Designing a minibinder against a Streptomyces ChsH2 zinc ribbon protein

An arginine followed by two leucines marks this site, setting a positive charge beside a hydrophobic patch on one loop. The target is a ChsH2 rubredoxin-like zinc ribbon domain-containing protein from Streptomyces.

Target sequence: MAAGLRKSDEAEATTLYFQRCTWCGTVSYNRLLCPACQSTELRTEPSQGIGTVRHSRAILCNTPSARNVSLVEMAEGFVVRGRVMGVSVGIPTGSRVQLFTTKDSVRQEPLFRLLDDRHK

Starting 79-residue minibinder: DDDGYYYRVYLTIRRHGRVFPIELRVSRSELEELRRRAYEKLGEENVSLSYEKIPLEYDDGFEGVPLAEVYILINILAQ

Co-folded model of the target and the binder:
């Protein structure tokens, strides 16, 4: 079997990949050029999947479709936009999250679960 | 070009012994221009492009790499 279209990405649906510049070590997400030194020499690496919410906003409040849009800083130092499952309001800054899937059959977005419920 | 969809593009560029597998989000008009410009600058034998057409009501927030960086890369590789 040839490597296929996106075989590695689909086989790793629970893994988020990021880029590390081989020249300066800067990490980034979804980039072709290093944001610090503009090198095209980027290595794709798997993330641990652990992150911290930096910003979160509720969308479609007061409806069955209510959800959040959250910016998550991953432990490796890059930021990704995704959604925290099971919560329709904004997630407090500093909440720890773990990647659940990089896409699902309904919404193809990074989906996170809360790791730390300090108040319930 | 407002057709109620976005396009998730799978672009592979092969040049100077290197391979760049690229995913990005574009509109219909951006897809047409990207294909034309990539083929023109790099040649069809060096570019593989496919895509998925996604209704905007199913928008999952996929962004991929910035289109502007793809054009910068194409210009770099056309040298």
């Amino acid at each position: 079997m040839a490597a296929g279209l996106r075989k590695s990405d689909e086989a790793e649906a629970t893994t988020l990949y990021f880029q590390r510049c081989t020249w300066c070590g800067t990490v980034s997400y979804n980039r072709l050029l290093c944001p610090a030194c503009q090198s095209t020499e980027l290595r794709t690496e798997p993330s641990q999947g652990i992150g911290t919410v930096r910003h979160s906003r509720a969308i479609l409040c007061n409806t069955p479709s209510a959800r959040n849009v959250s910016l998550v800083e991953m432990a490796e130092g890059f930021v990704v936009r995704g959604r925290v499952m099971g919560v329709s309001v904004g997630i407090p800054t500093g909440s720890r999250v773990q990647l659940f899937t990089t896409k699902d059959s309904v919404r193809q977005e990074p989906l996170f679960r809360l790791l730390d419920d300090r108040h319930k | 070009d407002d057709d109620g969809y976005y396009y998730r593009v799978y672009l592979t560029i092969r040049r100077h012994g290197r391979v760049f597998p690229i995913e990005l989000r574009v509109s219909r008009s951006e897809l047409e221009e990207l294909r034309r410009r990539a083929y023109e600058k790099l040649g069809e034998e060096n570019v593989s492009l496919s895509y998925e057409k996604i209704p905007l009501e199913y928008d999952d927030g996929f962004e991929g790499v910035p289109l502007a960086e793809v054009y910068i890369l194409i210009n770099i590789l056309a040298q």

Every structure and outcome here is a computed prediction, with no binding measurement behind it. Each candidate makes substitutions in the best binder so far, called the reference.

Binder loop residue V65 rests against target N30, R31 and L32. What is the predicted effect of V65L on binding? Strongly negative. No reliable pose emerges, perhaps because the longer leucine cannot fit where valine sits.

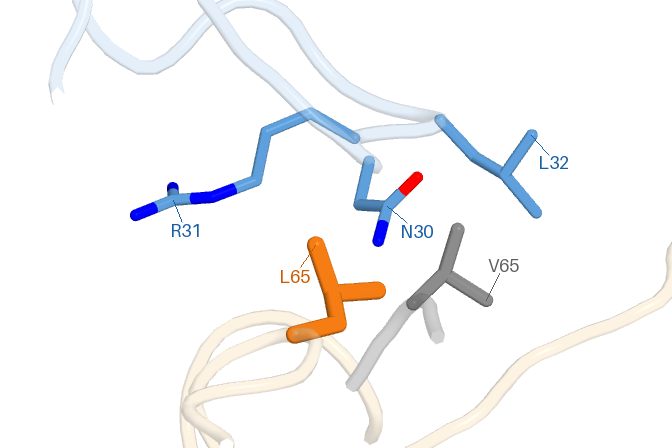
V65L beside target N30, R31 and L32, with the old side chain gray, the new one orange and target residues blue. Throughout, dashed lines are the polar contacts of just the one model drawn; a bond that most other predictions lack is treated as absent in the text.

Binder P21, in the second strand, and R35, in the first helix, make no lasting target contact. Is P21R/R35K predicted to bind worse than the reference? No, better, and it becomes the reference. Neither new side chain engages the target, but binder D60 gains a backbone hydrogen bond with target Q108, binder L73 meets target T40, and binder P66 leaves target R31. Any benefit seems indirect and cannot be assigned to either substitution.

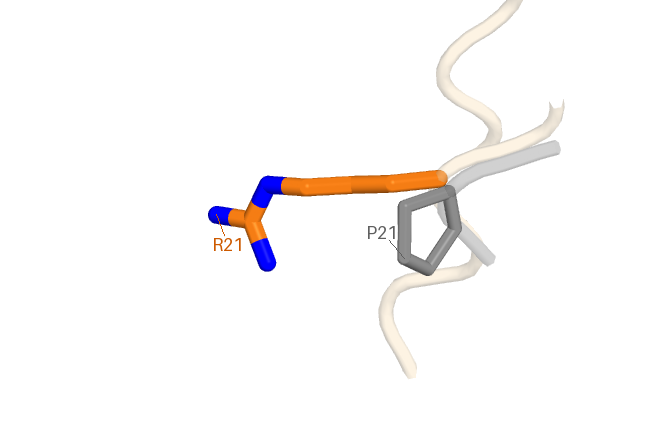
P21R, with no target residue near enough to draw.

Binder I72, in the second helix, lies against target L33, while strand residue V26 has no steady partner. After V26A/I72R, how well is the binder expected to bind? Less well than before. R72 still touches target L33 but approaches target R31, so repulsion between positive charges may contribute.

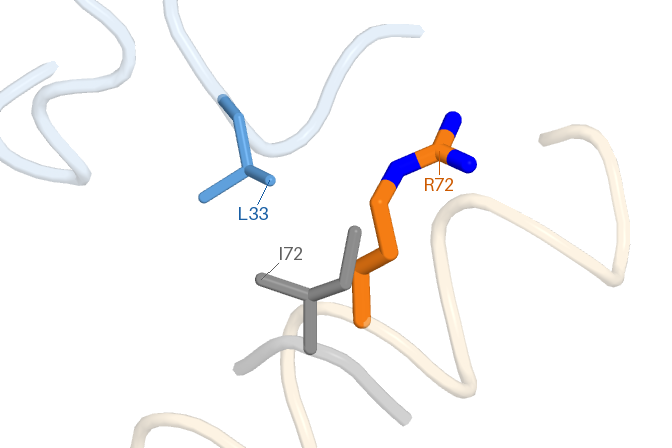
I72R beside target L33.

Binder D60 pairs its backbone with target Q108. Binder E69 forms a salt bridge with target R31 and hydrogen bonds to the backbone of target L32 and L33. Does D60I/E69W reduce predicted binding? Yes, sharply, leaving no dependable pose. Trading a well-connected carboxylate for bulky tryptophan is a plausible cause, though D60I may share the blame.

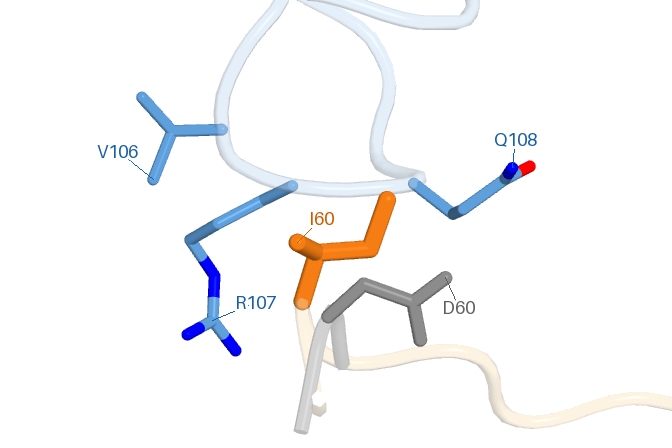
D60I laid onto the earlier pose, near target V106, R107 and Q108.

The reference still holds I72 against target L33. Does predicted binding survive I72R alone intact? No, it weakens greatly. The arginine hydrogen bonds to target Q38 and gives up L33, apparently a poor exchange in this setting. The contacts do not explain why the loss is milder alongside V26A.

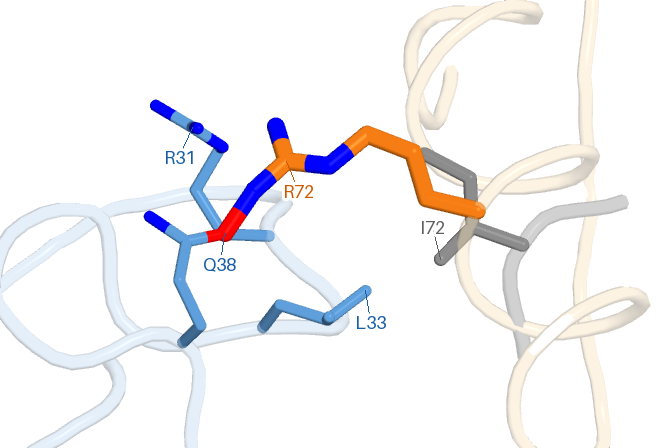
I72R among target R31, L33 and Q38.

Binder R18, in the second strand, hydrogen bonds to target T40 and forms a salt bridge with target E41. What is the predicted effect of R18S? Negative. Serine holds neither partner, the pose shifts, and binder D60 loses target Q108. The long, charged arginine probably helps fix the binder's position.

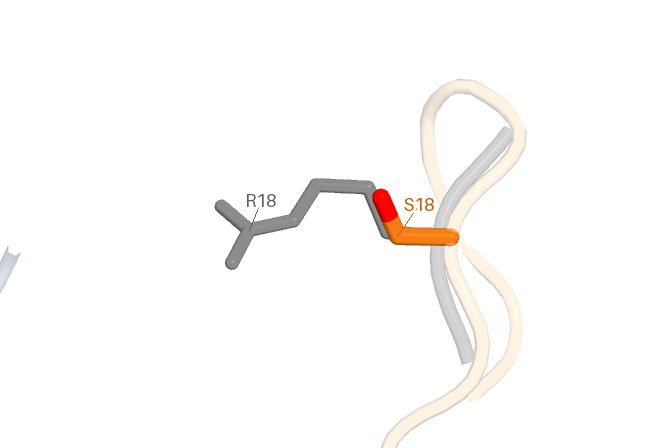
R18S, with the old binder laid onto the new pose and no target residue near enough to draw.

Binder V65 touches target N30 and L32, and binder L73 touches target T40. Is V65L/L73T predicted to bind worse than the reference? Yes, far worse, with no trustworthy pose. This echoes V65L alone, so the leucine is the likely cause and little can be learned about L73T.

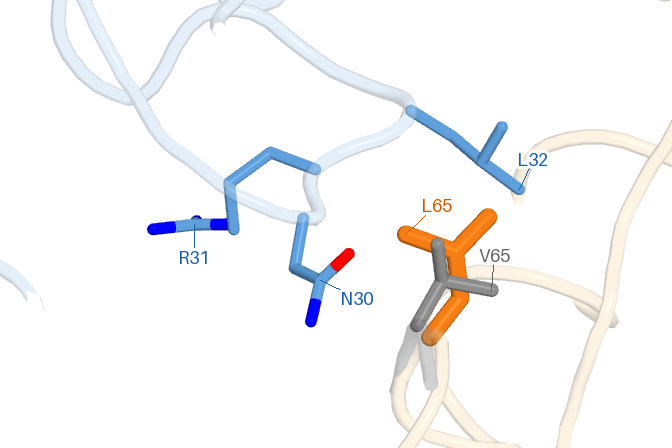
V65L laid onto the earlier pose, beside target N30, R31 and L32.

Binder E69 spans target R31, L32 and L33, and binder I72 also meets L33. After E69D/I72R, how well is the binder expected to bind? Better than before, and both substitutions carry forward. D69 keeps the salt bridge and the bond to the target L32 backbone, while R72 reaches both target L33 and Q38. Since I72R alone is harmful, E69D makes the difference in this pairing, perhaps because the shorter acid seats the helix in a way that accommodates arginine.

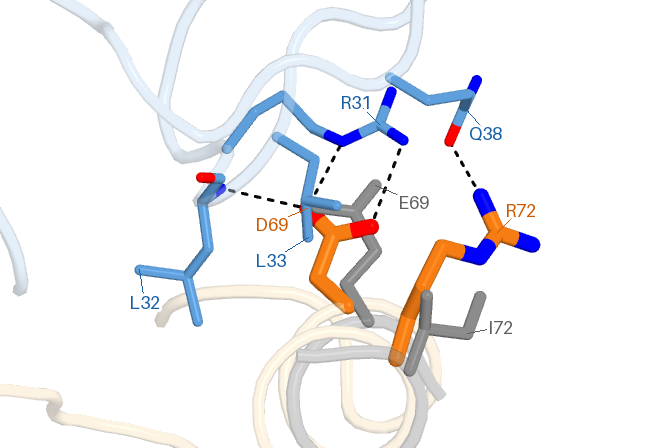
E69D/I72R with target R31, L32, L33 and Q38.

Binder R8, in the first strand, only grazes target Q108, whose backbone pairs with binder D60. Does R8L/D60K reduce predicted binding? No, binding roughly holds, and the reference stays. L8 has no steady contact, while K60 keeps the backbone pairing and adds contacts with target S105, V106 and R107. The backbone at position 60 may matter more than the charge.

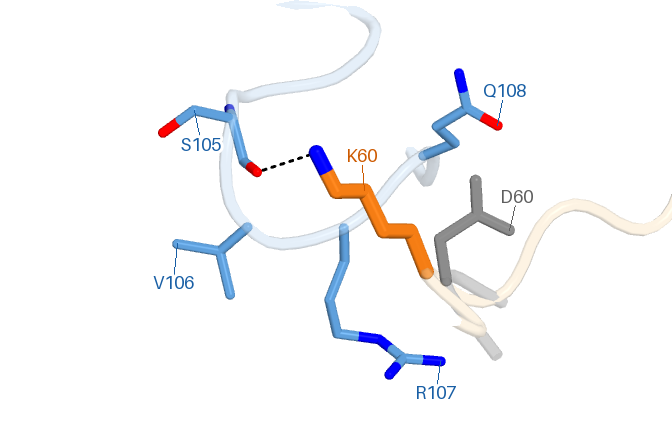
D60K alongside target S105, V106, R107 and Q108.

Binder I22, in the second strand, leans on target L32. Does predicted binding survive I22A intact? Yes, and it improves, making this the reference. Alanine still touches L32, and binder F20 now meets target T40. The smaller side chain probably lets the strand settle closer.

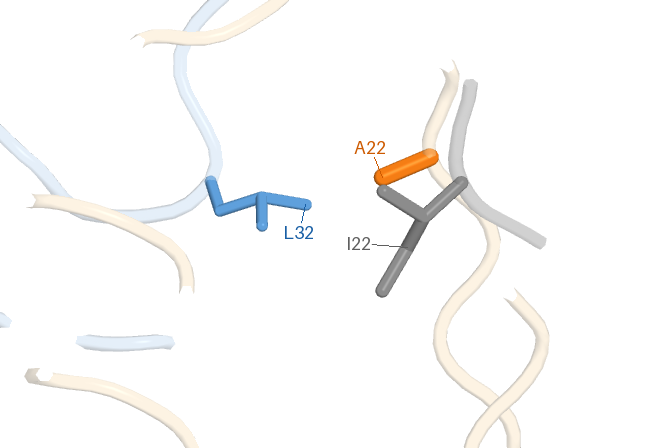
I22A beside target L32.

Binder loop residue F62 rests on target Q108, and binder D69 holds the target loop around R31. What is the predicted effect of F62L/D69E? Strongly negative. The pose shifts, L62 moves to target R81, E109 and P110, and the backbone pairing with target Q108 breaks. E69 retains the salt bridge, so the missing aromatic ring may matter, but the two effects are not separated.

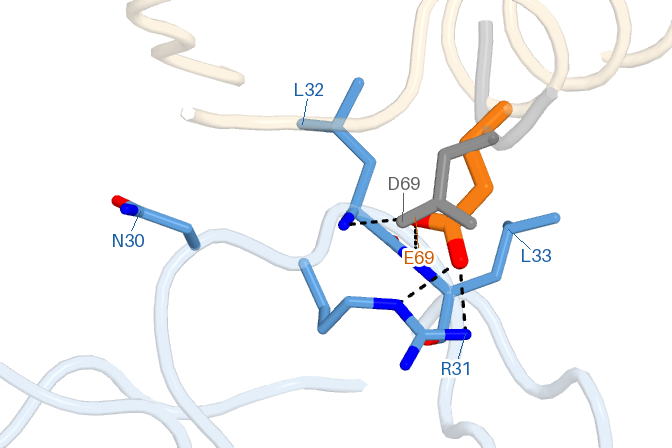
D69E with target N30, R31, L32 and L33.

In the binder's loop, E63 forms a salt bridge with target R81, and P66 touches target R31. Is E63Y/P66D predicted to bind worse than the reference? Yes, it is worse. Tyrosine lies against R81 without pairing its charge, and aspartate finds no steady partner. Either loss could account for the decline.

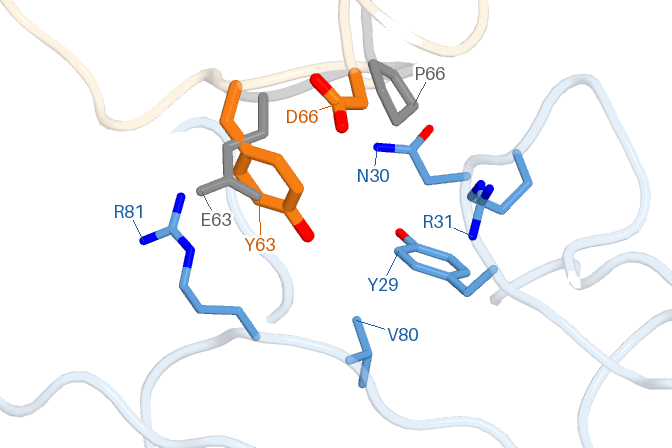
E63Y/P66D near target Y29, N30, R31, V80 and R81.

Binder D69 pairs with target R31 and bonds to the target L32 backbone, while binder R72 lies on target L33. After D69A/R72P, how well is the binder expected to bind? Far less well, and no reliable pose remains. Alanine removes the carboxylate and proline probably distorts the helix, so both may contribute.

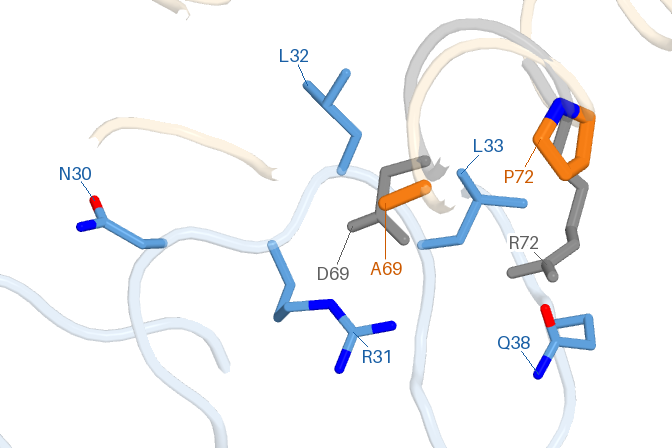
D69A/R72P laid onto the earlier pose, near target N30, R31, L32, L33 and Q38.

Binder R21 only brushes target L32. Does R21E reduce predicted binding? No, it stays about level, and the reference is unchanged. Glutamate makes the same marginal contact, suggesting that charge matters little here.

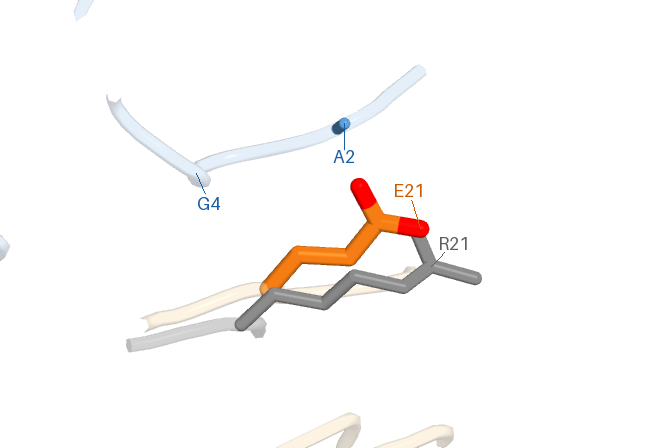
R21E with target A2 and G4.

Binder F62 sits against target Q108, and binder R72 against target L33, near target R31. Does predicted binding survive F62L/R72K intact? No, it weakens greatly. K72 keeps L33 and bonds to target Q38, but L62 scarcely reaches Q108, the pose shifts, and binder D60 loses its backbone pairing. Both candidates with F62L shift and lose that pairing, which implicates the phenylalanine without isolating it.

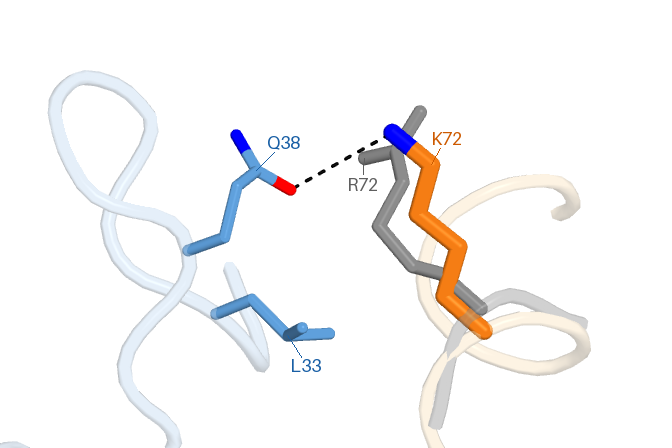
R72K beside target L33 and Q38.

Binder D60 pairs with target Q108, and binder D69 touches target R31, L32 and L33. What is the predicted effect of D60T/D69E? Negative. T60 meets target R107 and E109 instead of Q108, and E69 keeps its salt bridge but no longer nestles against L32. The lost backbone pairing, the longer acid or both may be responsible.

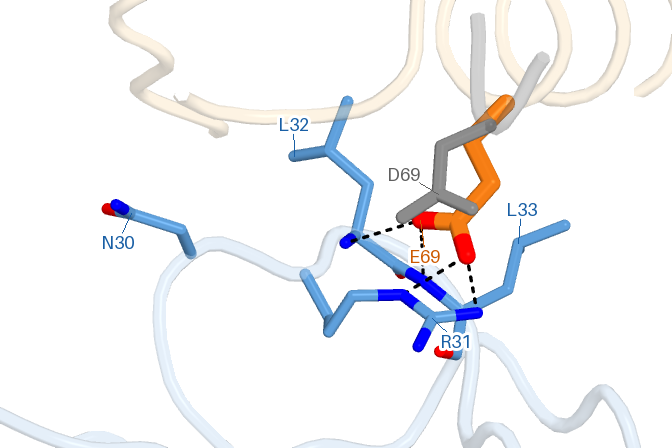
D69E beside target N30, R31, L32 and L33.

The best design carries P21R/I22A/R35K/E69D/I72R. Its interface is modelled with confidence, and it is predicted to bind far better than the start.

Final sequence: DDDGYYYRVYLTIRRHGRVFRAELRVSRSELEELKRRAYEKLGEENVSLSYEKIPLEYDDGFEGVPLADVYRLINILAQ

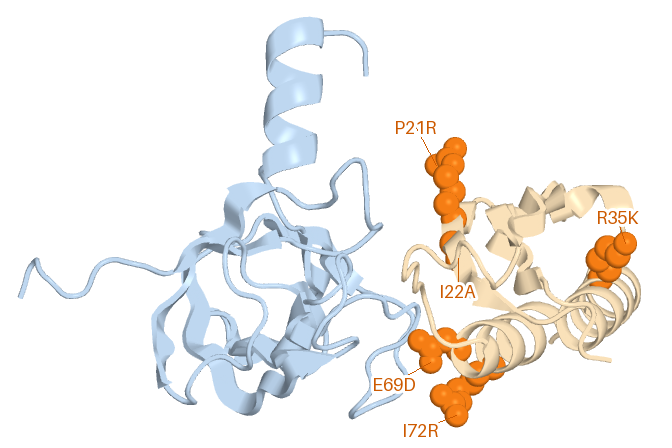
The final complex, with the target pale blue, the binder pale orange and side chains that differ from the start as orange spheres.

The predictions favor a binder that surrounds target R31, L32 and L33. That means an acid at binder position 69 to meet the charge and backbone, a compact valine at 65, and a small alanine at 22. Position 72 should cover target L33, and arginine there is favored only alongside aspartate at 69. Farther out, they favor binder R18 for target T40 and E41, and a backbone pairing from position 60 to target Q108. On the evidence of paired substitutions, binder F62, E63 and P66 are also worth keeping, for target Q108, R81 and R31 respectively.

Charge appears flexible at binder position 21, and possibly at 8 and 60. The predictions argue against leucine at 65 and serine at 18, and, less directly, against losing the acid at 69, losing the ring at 62 or putting proline at 72.